# Fitting a nanobody to an RHS repeat protein

How does a binder grip a surface where small nonpolar groups lie among polar and charged ones? At this site on an RHS repeat protein from Sphingomonadaceae, valines, prolines and glycines share the strands and loops with threonines, arginine and glutamate. Covering nonpolar atoms releases ordered water, but burying a polar group is costly unless it finds a new partner.

The binder is a nanobody, a single antibody domain with three variable loops, CDR1 to CDR3. All structures and binding effects here are computational predictions, not measurements.

Target sequence: MTDYEYASSHGGVTRVRGPAVGGVRPETRYSYGQYYAWTRAGSGSSFVRAATPVWLLSSERTCISSAMTSSGCAGGAADQVVTNYQYEAGNASRGSNLLLLGTAVTARNASGQTETLRTCYAYDDQGRRISETSPRANLSSCPS

Starting nanobody: EVQLVESGGGLVQAGGSLRLSCVASGINLDDRFMAWYRQPPGNERDWVATIIYEMTHYADSVKGRFTVSRDNAKNTLYLQMNSLEPEDTATYYCWDRKLFIWGQGTLVTVSS

This is the structural model for those sequences.
Amino acid sequence: MTDYEYASSHGGVTRVRGPAVGGVRPETRYSYGQYYAWTRAGSGSSFVRAATPVWLLSSERTCISSAMTSSGCAGGAADQVVTNYQYEAGNASRGSNLLLLGTAVTARNASGQTETLRTCYAYDDQGRRISETSPRANLSSCPS
Amino acid sequence: EVQLVESGGGLVQAGGSLRLSCVASGINLDDRFMAWYRQPPGNERDWVATIIYEMTHYADSVKGRFTVSRDNAKNTLYLQMNSLEPEDTATYYCWDRKLFIWGQGTLVTVSS
């Protein structure tokens, strides 16, 4: 049995629990942020922030093998996996259609060290995704 | 329809090695959160190993002996099992975290 919970404020899924395996239900928790698009202001070269934000998925948390509790994975930080989502940022000089620039997955490796692997996306002028990188550790963020 | 199909199980002497395969159809295994579990006779399924992108994690009982990997070109997940012990006897299953789906399993028997 798979169970779903949702945020009353924006309707997005906040928690998914799958069928139990060995007495443990695999569980993912989802967090959202409010993000603003930036669109061209008239015929000029400046941009304005949209009046209404969009709720977008900002992160996911799950456990490799242990139960999710209110304080995190029962197996501790070594059992935690966090995925973070990066969207286009905008300002008066730079537009943003809130395209997903990349995802970053953070977990502890077998040596006990925290490792973050990022996949980054590029888009054409029409917003179509045209490339995707292999996950890699040498970036602190995806380029715009 | 999404399917996971394990193979490579069999009878092996203690100290021996086996490589298990899990071939997927209907989904692309690239970068997915995949795991191996095992069910010893008369027991519940126990976690063995996980792969997320290129990151791997192992149960304490198999660290240093088992290696999980994947071949994206063949859409296949592997479990290399070395220095096998009788306690490793189980049906081994691959599992996809996102869809919560299992293969049918492949039996590994380690004789002393």

Numbering is sequential along each chain rather than following an antibody scheme. At the start, the binder's CDR2 lies against target V105, A107 and L117, its CDR3 reaches around target P26, and its framework meets target V21 and I64. Substitutions are always in the binder, and each step is made on, and compared with, the best design so far.

## Step 1: T50L/Y53H/F100L

With T50L/Y53H/F100L, the model finds binding far less likely. In the starting binder, T50 rests against target I64, Y53 covers target V105, L117 and P135, and F100 spreads from target T2 and V16 to P26. The variant cannot be placed reliably, so no single substitution can be blamed. The start is kept.

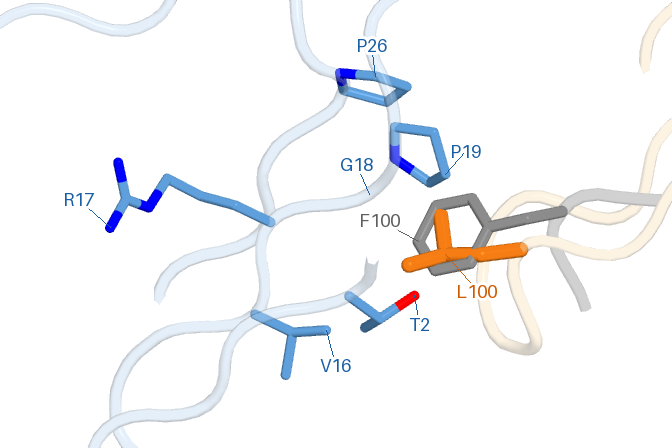
F100L beside target T2, V16, G18 and P26, with the old side chain gray, the new one orange and target residues blue. Each close-up shows one of several predicted models, with close polar atoms joined by dashes; some don't hold up in repeat predictions, and the text doesn't count them.

## Step 2: T56P/H57D/F100I

T56P/H57D/F100I is also far less likely to bind, by the model, and is dropped. Binder T56 only grazes target A110, while H57 leans on target I64. Proline could constrain CDR2, aspartate brings charge toward a nonpolar neighbour, and isoleucine lacks F100's flat face. Without a dependable structure, these remain guesses.

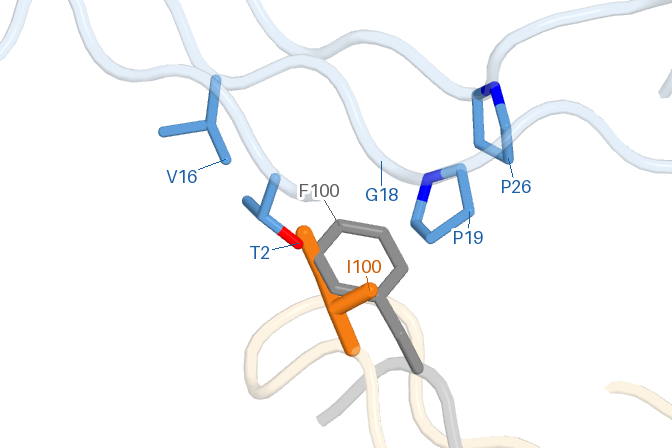
F100I near target V16, G18, P19 and P26.

## Step 3: F33L/Y53L

F33L/Y53L makes the nanobody more likely to bind, by the model. L53 keeps the tyrosine's contacts with target V105, L117 and P135, suggesting that this patch needs no aromatic ring. In CDR1, F33 lay against target T62 and I64, whereas L33 only brushes T62 and V81. Binder D31 also loses a potentially repulsive approach to target E132. The credit cannot be divided, and both leucines are carried forward.

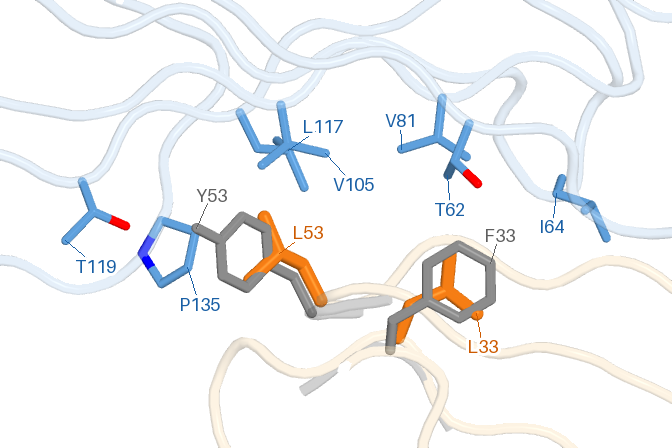
Y53L and F33L with target T62, I64, V81, V105, L117 and P135.

## Step 4: L53Y/M55E

Predicted binding becomes far less likely with L53Y/M55E, which is discarded. Binder M55 lies across target V105, A107, N109 and L117, and the variant has no trustworthy placement. Since the starting design accommodates Y53, suspicion falls on E55, which would bring a carboxylate onto a largely nonpolar patch near target E115.

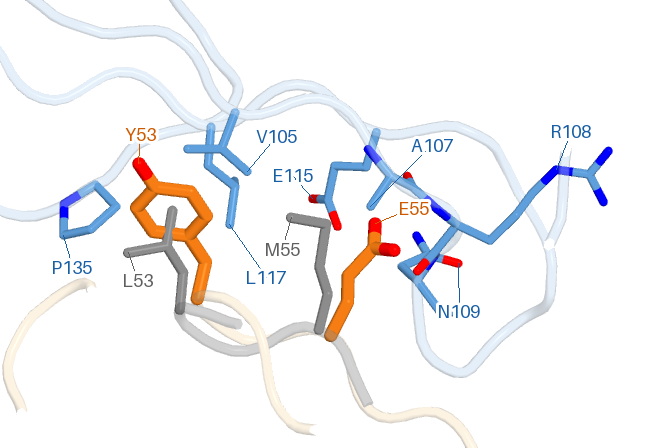
M55E and L53Y, laid onto the earlier design's pose, with target V105, A107, E115 and L117.

## Step 5: H57F/R97P/F100Y

The model rates H57F/R97P/F100Y far less likely to bind. In the best design so far, H57 hydrogen-bonds to the backbone of target R108, and R97 to target T62 and the E27 backbone. F57 touches target I64 and A107 but cannot supply that bond, and P97 makes no lasting contact. Y100 keeps most of the phenylalanine's footprint. A new salt bridge from binder K98 to target E60 evidently fails to compensate, and nothing is retained.

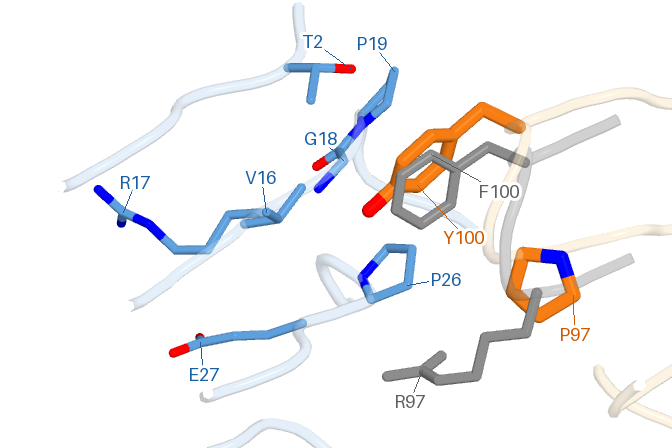
F100Y and R97P near target V16, G18, P26 and E27.

## Step 6: L53S/R97S/F100S

L53S/R97S/F100S leaves the design far less likely to bind in the model and is set aside. S53 keeps target P135 but no longer reaches V105 or L117. S97 trades the arginine's contacts for a backbone hydrogen bond to target T28, and S100 merely skims the surface F100 covered. Serine probably buries too little at these separate patches.

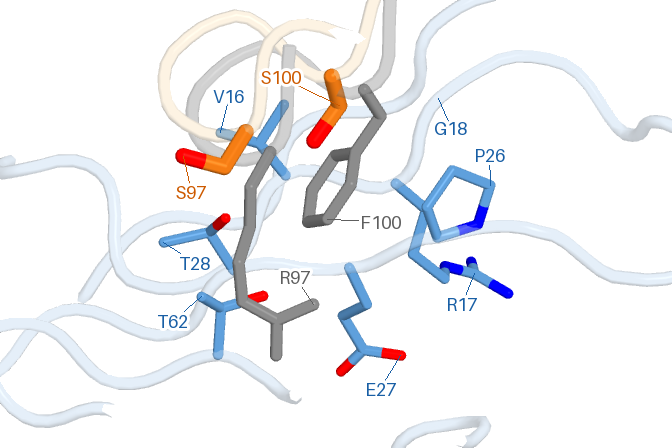
F100S and R97S near target V16, P26, T28 and T62, with the old binder laid onto the new pose.

## Step 7: T56V/F100K

By the model, T56V/F100K is far less likely to bind, and it goes no further. No reliable complex emerges. Binder T56 has little target contact to lose, so the likelier problem is lysine's charge where F100 covered target V16, P19 and P26.

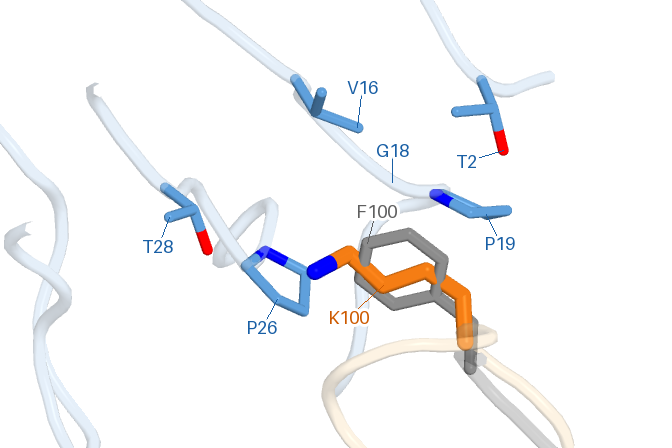
F100K beside target T2, V16, P19 and P26.

## Step 8: L53T/R97K/F100H

For L53T/R97K/F100H, the computed chance of binding falls sharply. T53 loses target L117, K97 keeps a hydrogen bond to target T62 but loses P26 and E27, and H100 retains only target G18. Both CDR2 and CDR3 thus cover less nonpolar surface, a plausible cause. The step 3 design stays.

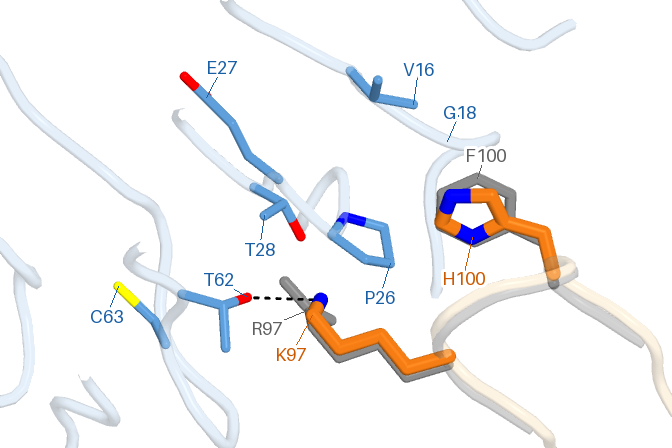
R97K and F100H with target G18, P26, E27 and T62.

## Step 9: E54S/F100Y

E54S/F100Y is about as likely to bind as the best design so far, by the model, and is not adopted. S54 removes a negative charge near target E115 but also most of the contact with target L117, effects that may cancel. Y100 covers the same target residues as F100, which suggests that tyrosine is not the main problem in step 5.

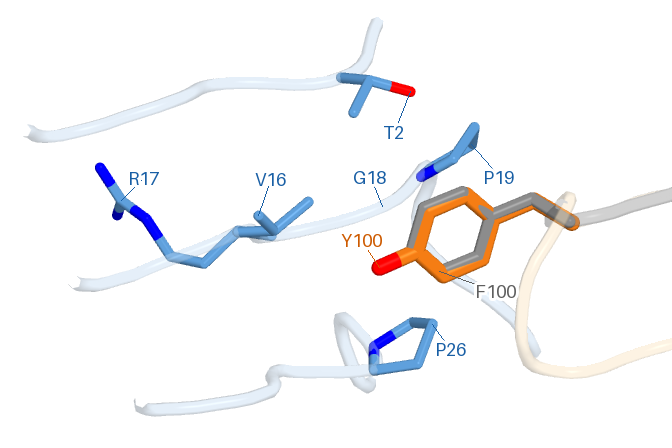
F100Y against target T2, V16, G18, P19 and P26.

## Step 10: M55F/R97N/F100L

With M55F/R97N/F100L, binding is more likely according to the model, and this becomes the best design so far. F55 keeps methionine's contacts with target V105, A107, N109 and L117 and adds R108 and E115. A broad, rigid ring may suit these strands better than a flexible chain. Binder L33 and I52 also settle against target V81, and binder R45 against V21.

CDR3, meanwhile, gives up contact: N97 loses the arginine's hydrogen bonds, and L100 holds only target G18 and P26. F55 is the plausible source of the gain, though it is not isolated. Neither R97's bonds nor a ring at 100 is indispensable here.

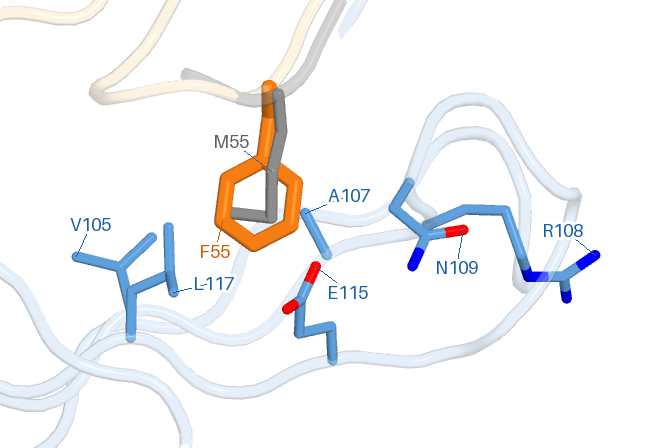
M55F with target V105, A107, R108, N109, E115 and L117.

## Step 11: L53F/F55L/H57V

L53F/F55L/H57V is predicted to be far less likely to bind and is rejected. F53 meets the same target residues as leucine, but L55 loses target V105 and R108. V57 keeps target I64 while giving up the bond to the R108 backbone. Nonpolar character alone seems insufficient without the reach and hydrogen bonding.

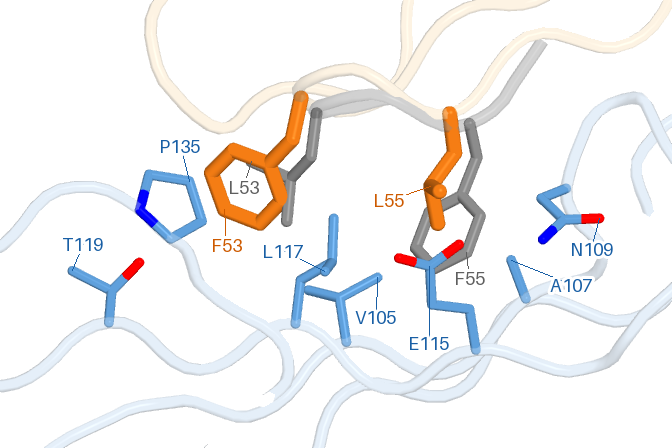
F55L and L53F near target V105, A107, L117 and P135.

## Step 12: L33K/E54D

The model makes L33K/E54D less likely to bind, so neither is kept. K33 leaves target V81 for T62 and a hydrogen bond to the C63 backbone. The shorter D54 scarcely reaches target L117, and binder I52 loses V81 too. The new bond apparently does not repay the lost nonpolar contact.

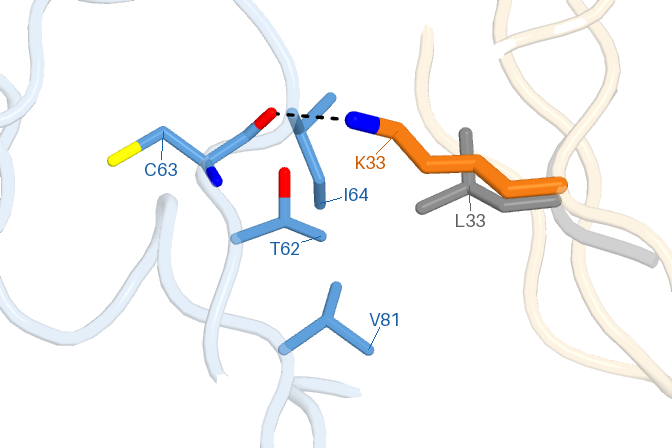
L33K among target T62, C63, I64 and V81.

## Step 13: T50S/L53F/F55Y

T50S/L53F/F55Y proves far less likely to bind in the model and is abandoned. The binder shifts on the target. Y55 hydrogen-bonds to target E115 but loses V105 and L117, while F53 moves off target P135. S50 almost lets go of target I64, and binder W47 loses it too. The new hydroxyl may draw the ring away, although either accompanying substitution could drive the shift.

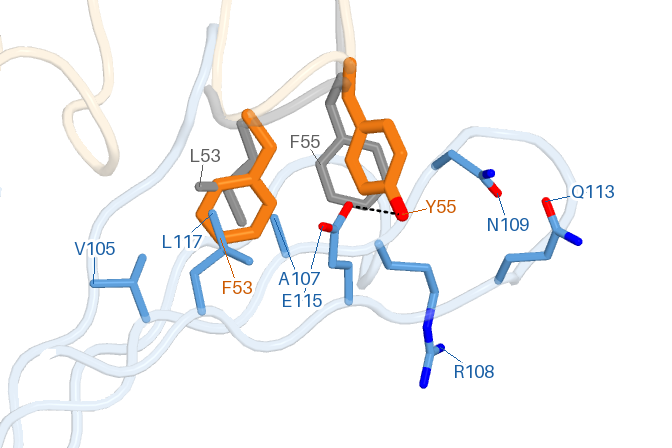
F55Y and L53F near target V105, A107, E115 and L117, with the old binder laid onto the new pose.

## Step 14: I52A/L53R

I52A/L53R lowers the modelled likelihood of binding and is not carried forward. A52 keeps target V81 but loses V105. R53 preserves leucine's contacts, presumably through its hydrocarbon stem, and adds hydrogen bonds to target T103, T119 and the L117 backbone. The smaller residue at 52, or the cost of stripping water from arginine, may outweigh them.

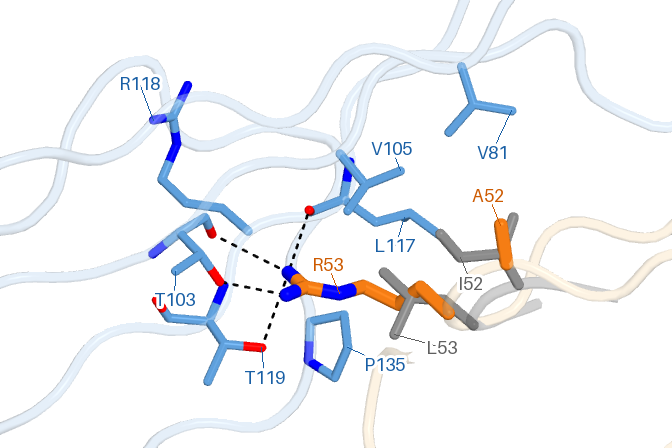
L53R and I52A with target V81, T103, V105, L117 and T119.

## Step 15: T50I/I52V/L53D

Binding is far less likely with T50I/I52V/L53D, the model indicates, and the variant is dropped. Its position on the target is uncertain. Aspartate seems a poor replacement for leucine against target V105, L117 and P135, but I50 might also crowd target I64, and V52 has less reach toward V81 and V105.

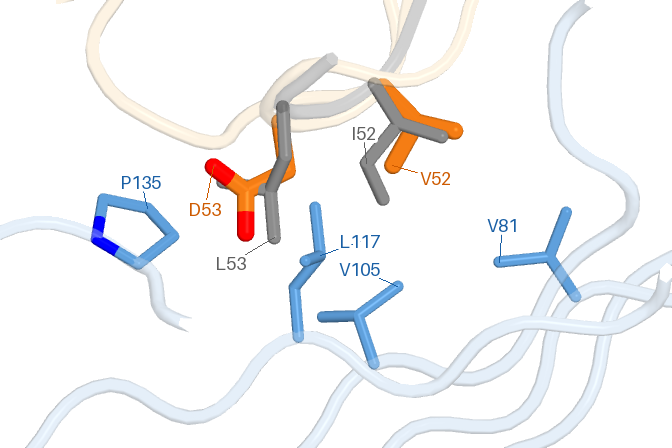
L53D and I52V near target V81, V105, L117 and P135.

## Step 16: L53D/L100I

L53D/L100I comes out far less likely to bind, by the model, leaving the step 10 design in place. D53 loses target L117 and, unlike arginine, has no long stem to hold its charge clear of the patch. I100 loses target P26, and binder D30 and D31 approach the like charge of target E132. Any of these could contribute.

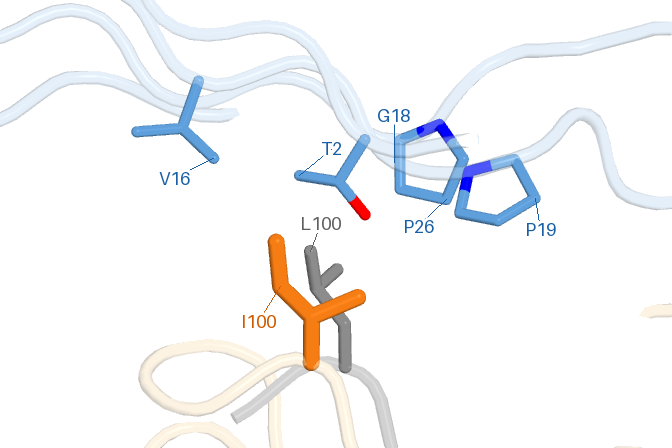
L100I beside target V16, G18 and P26.

## Step 17: L33N/L53F/N97F

The model gives L33N/L53F/N97F a far lower chance of binding, and it is discarded. N33 replaces the leucine at target V81 with a polar amide, and F97 adds bulk where asparagine just skirts target T28 and T62. With no credible structure, the cause is unresolved. Every variant with F53 fares badly, though always alongside other substitutions.

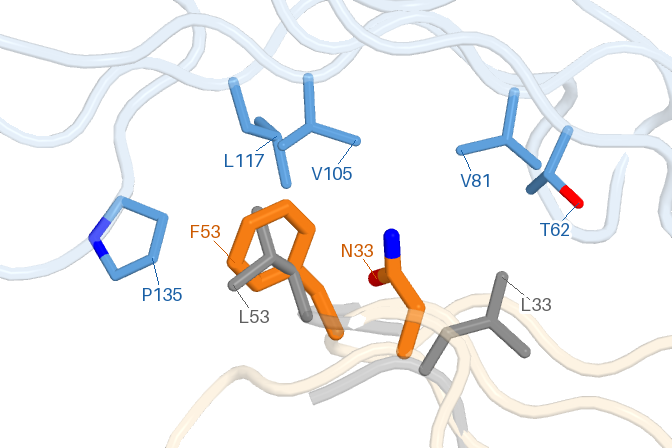
L53F and L33N near target T62, V81, V105 and L117.

## Step 18: L33R/F55V

L33R/F55V is far less likely to bind, as modelled, and is not kept. The complex is too uncertain to show new contacts. Valine is probably too short to span target V105 through L117 as F55 does, and arginine puts charge where binder L33 meets target V81.

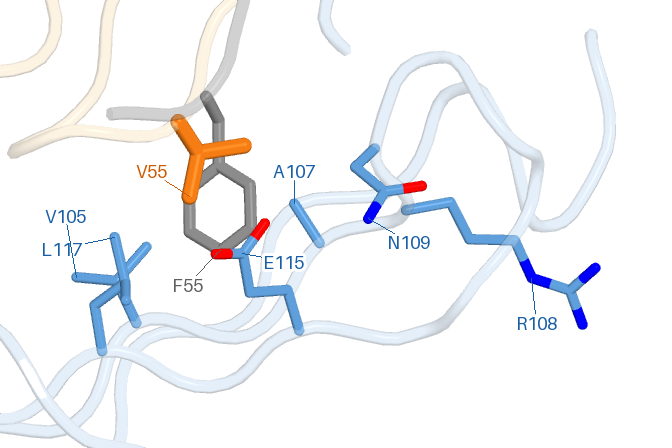
F55V near target V105, A107, R108, E115 and L117.

## The resulting design

The best design overall comes from step 10 and carries F33L/Y53L/M55F/R97N/F100L. By the model, it is far more likely to bind than the start, and its interface is predicted with confidence.

Final nanobody: EVQLVESGGGLVQAGGSLRLSCVASGINLDDRLMAWYRQPPGNERDWVATIILEFTHYADSVKGRFTVSRDNAKNTLYLQMNSLEPEDTATYYCWDNKLLIWGQGTLVTVSS

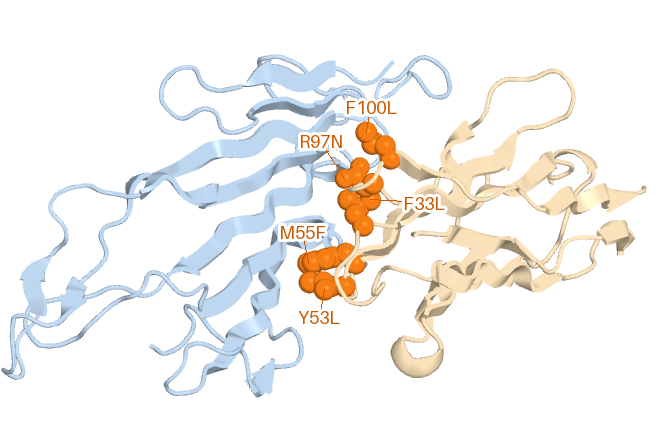
The whole final complex, with the target pale blue, the binder pale orange and side chains that differ from the start as orange spheres.

## What this target wants

The predictions favor a well-fitted, largely nonpolar CDR2: leucine at binder position 53 against target V105, L117 and P135, phenylalanine at 55 across the neighbouring strand surface, and isoleucine at 52 bridging target V81 and V105. They also favor keeping binder T50 against target I64, and H57, which combines contact with I64 and a hydrogen bond to the R108 backbone.

Around this core, binder L33 meets target V81, while binder W95 and L100 cover target P26. Position 100 accepts phenylalanine, tyrosine or leucine, depending on the other substitutions, and 97 can manage with little contact. Binder Y37, R45 and W102 surround target V21, and W47 meets target I64 and S65, but these framework positions are untested.

The predictions argue against short polar or acidic residues at 53, smaller or charged residues at 55, and polar replacements at 33. Because substitutions come in groups, these preferences are inferences. Across the steps, variants that gain hydrogen bonds while giving up nonpolar contact in CDR2 are predicted to be less likely to bind.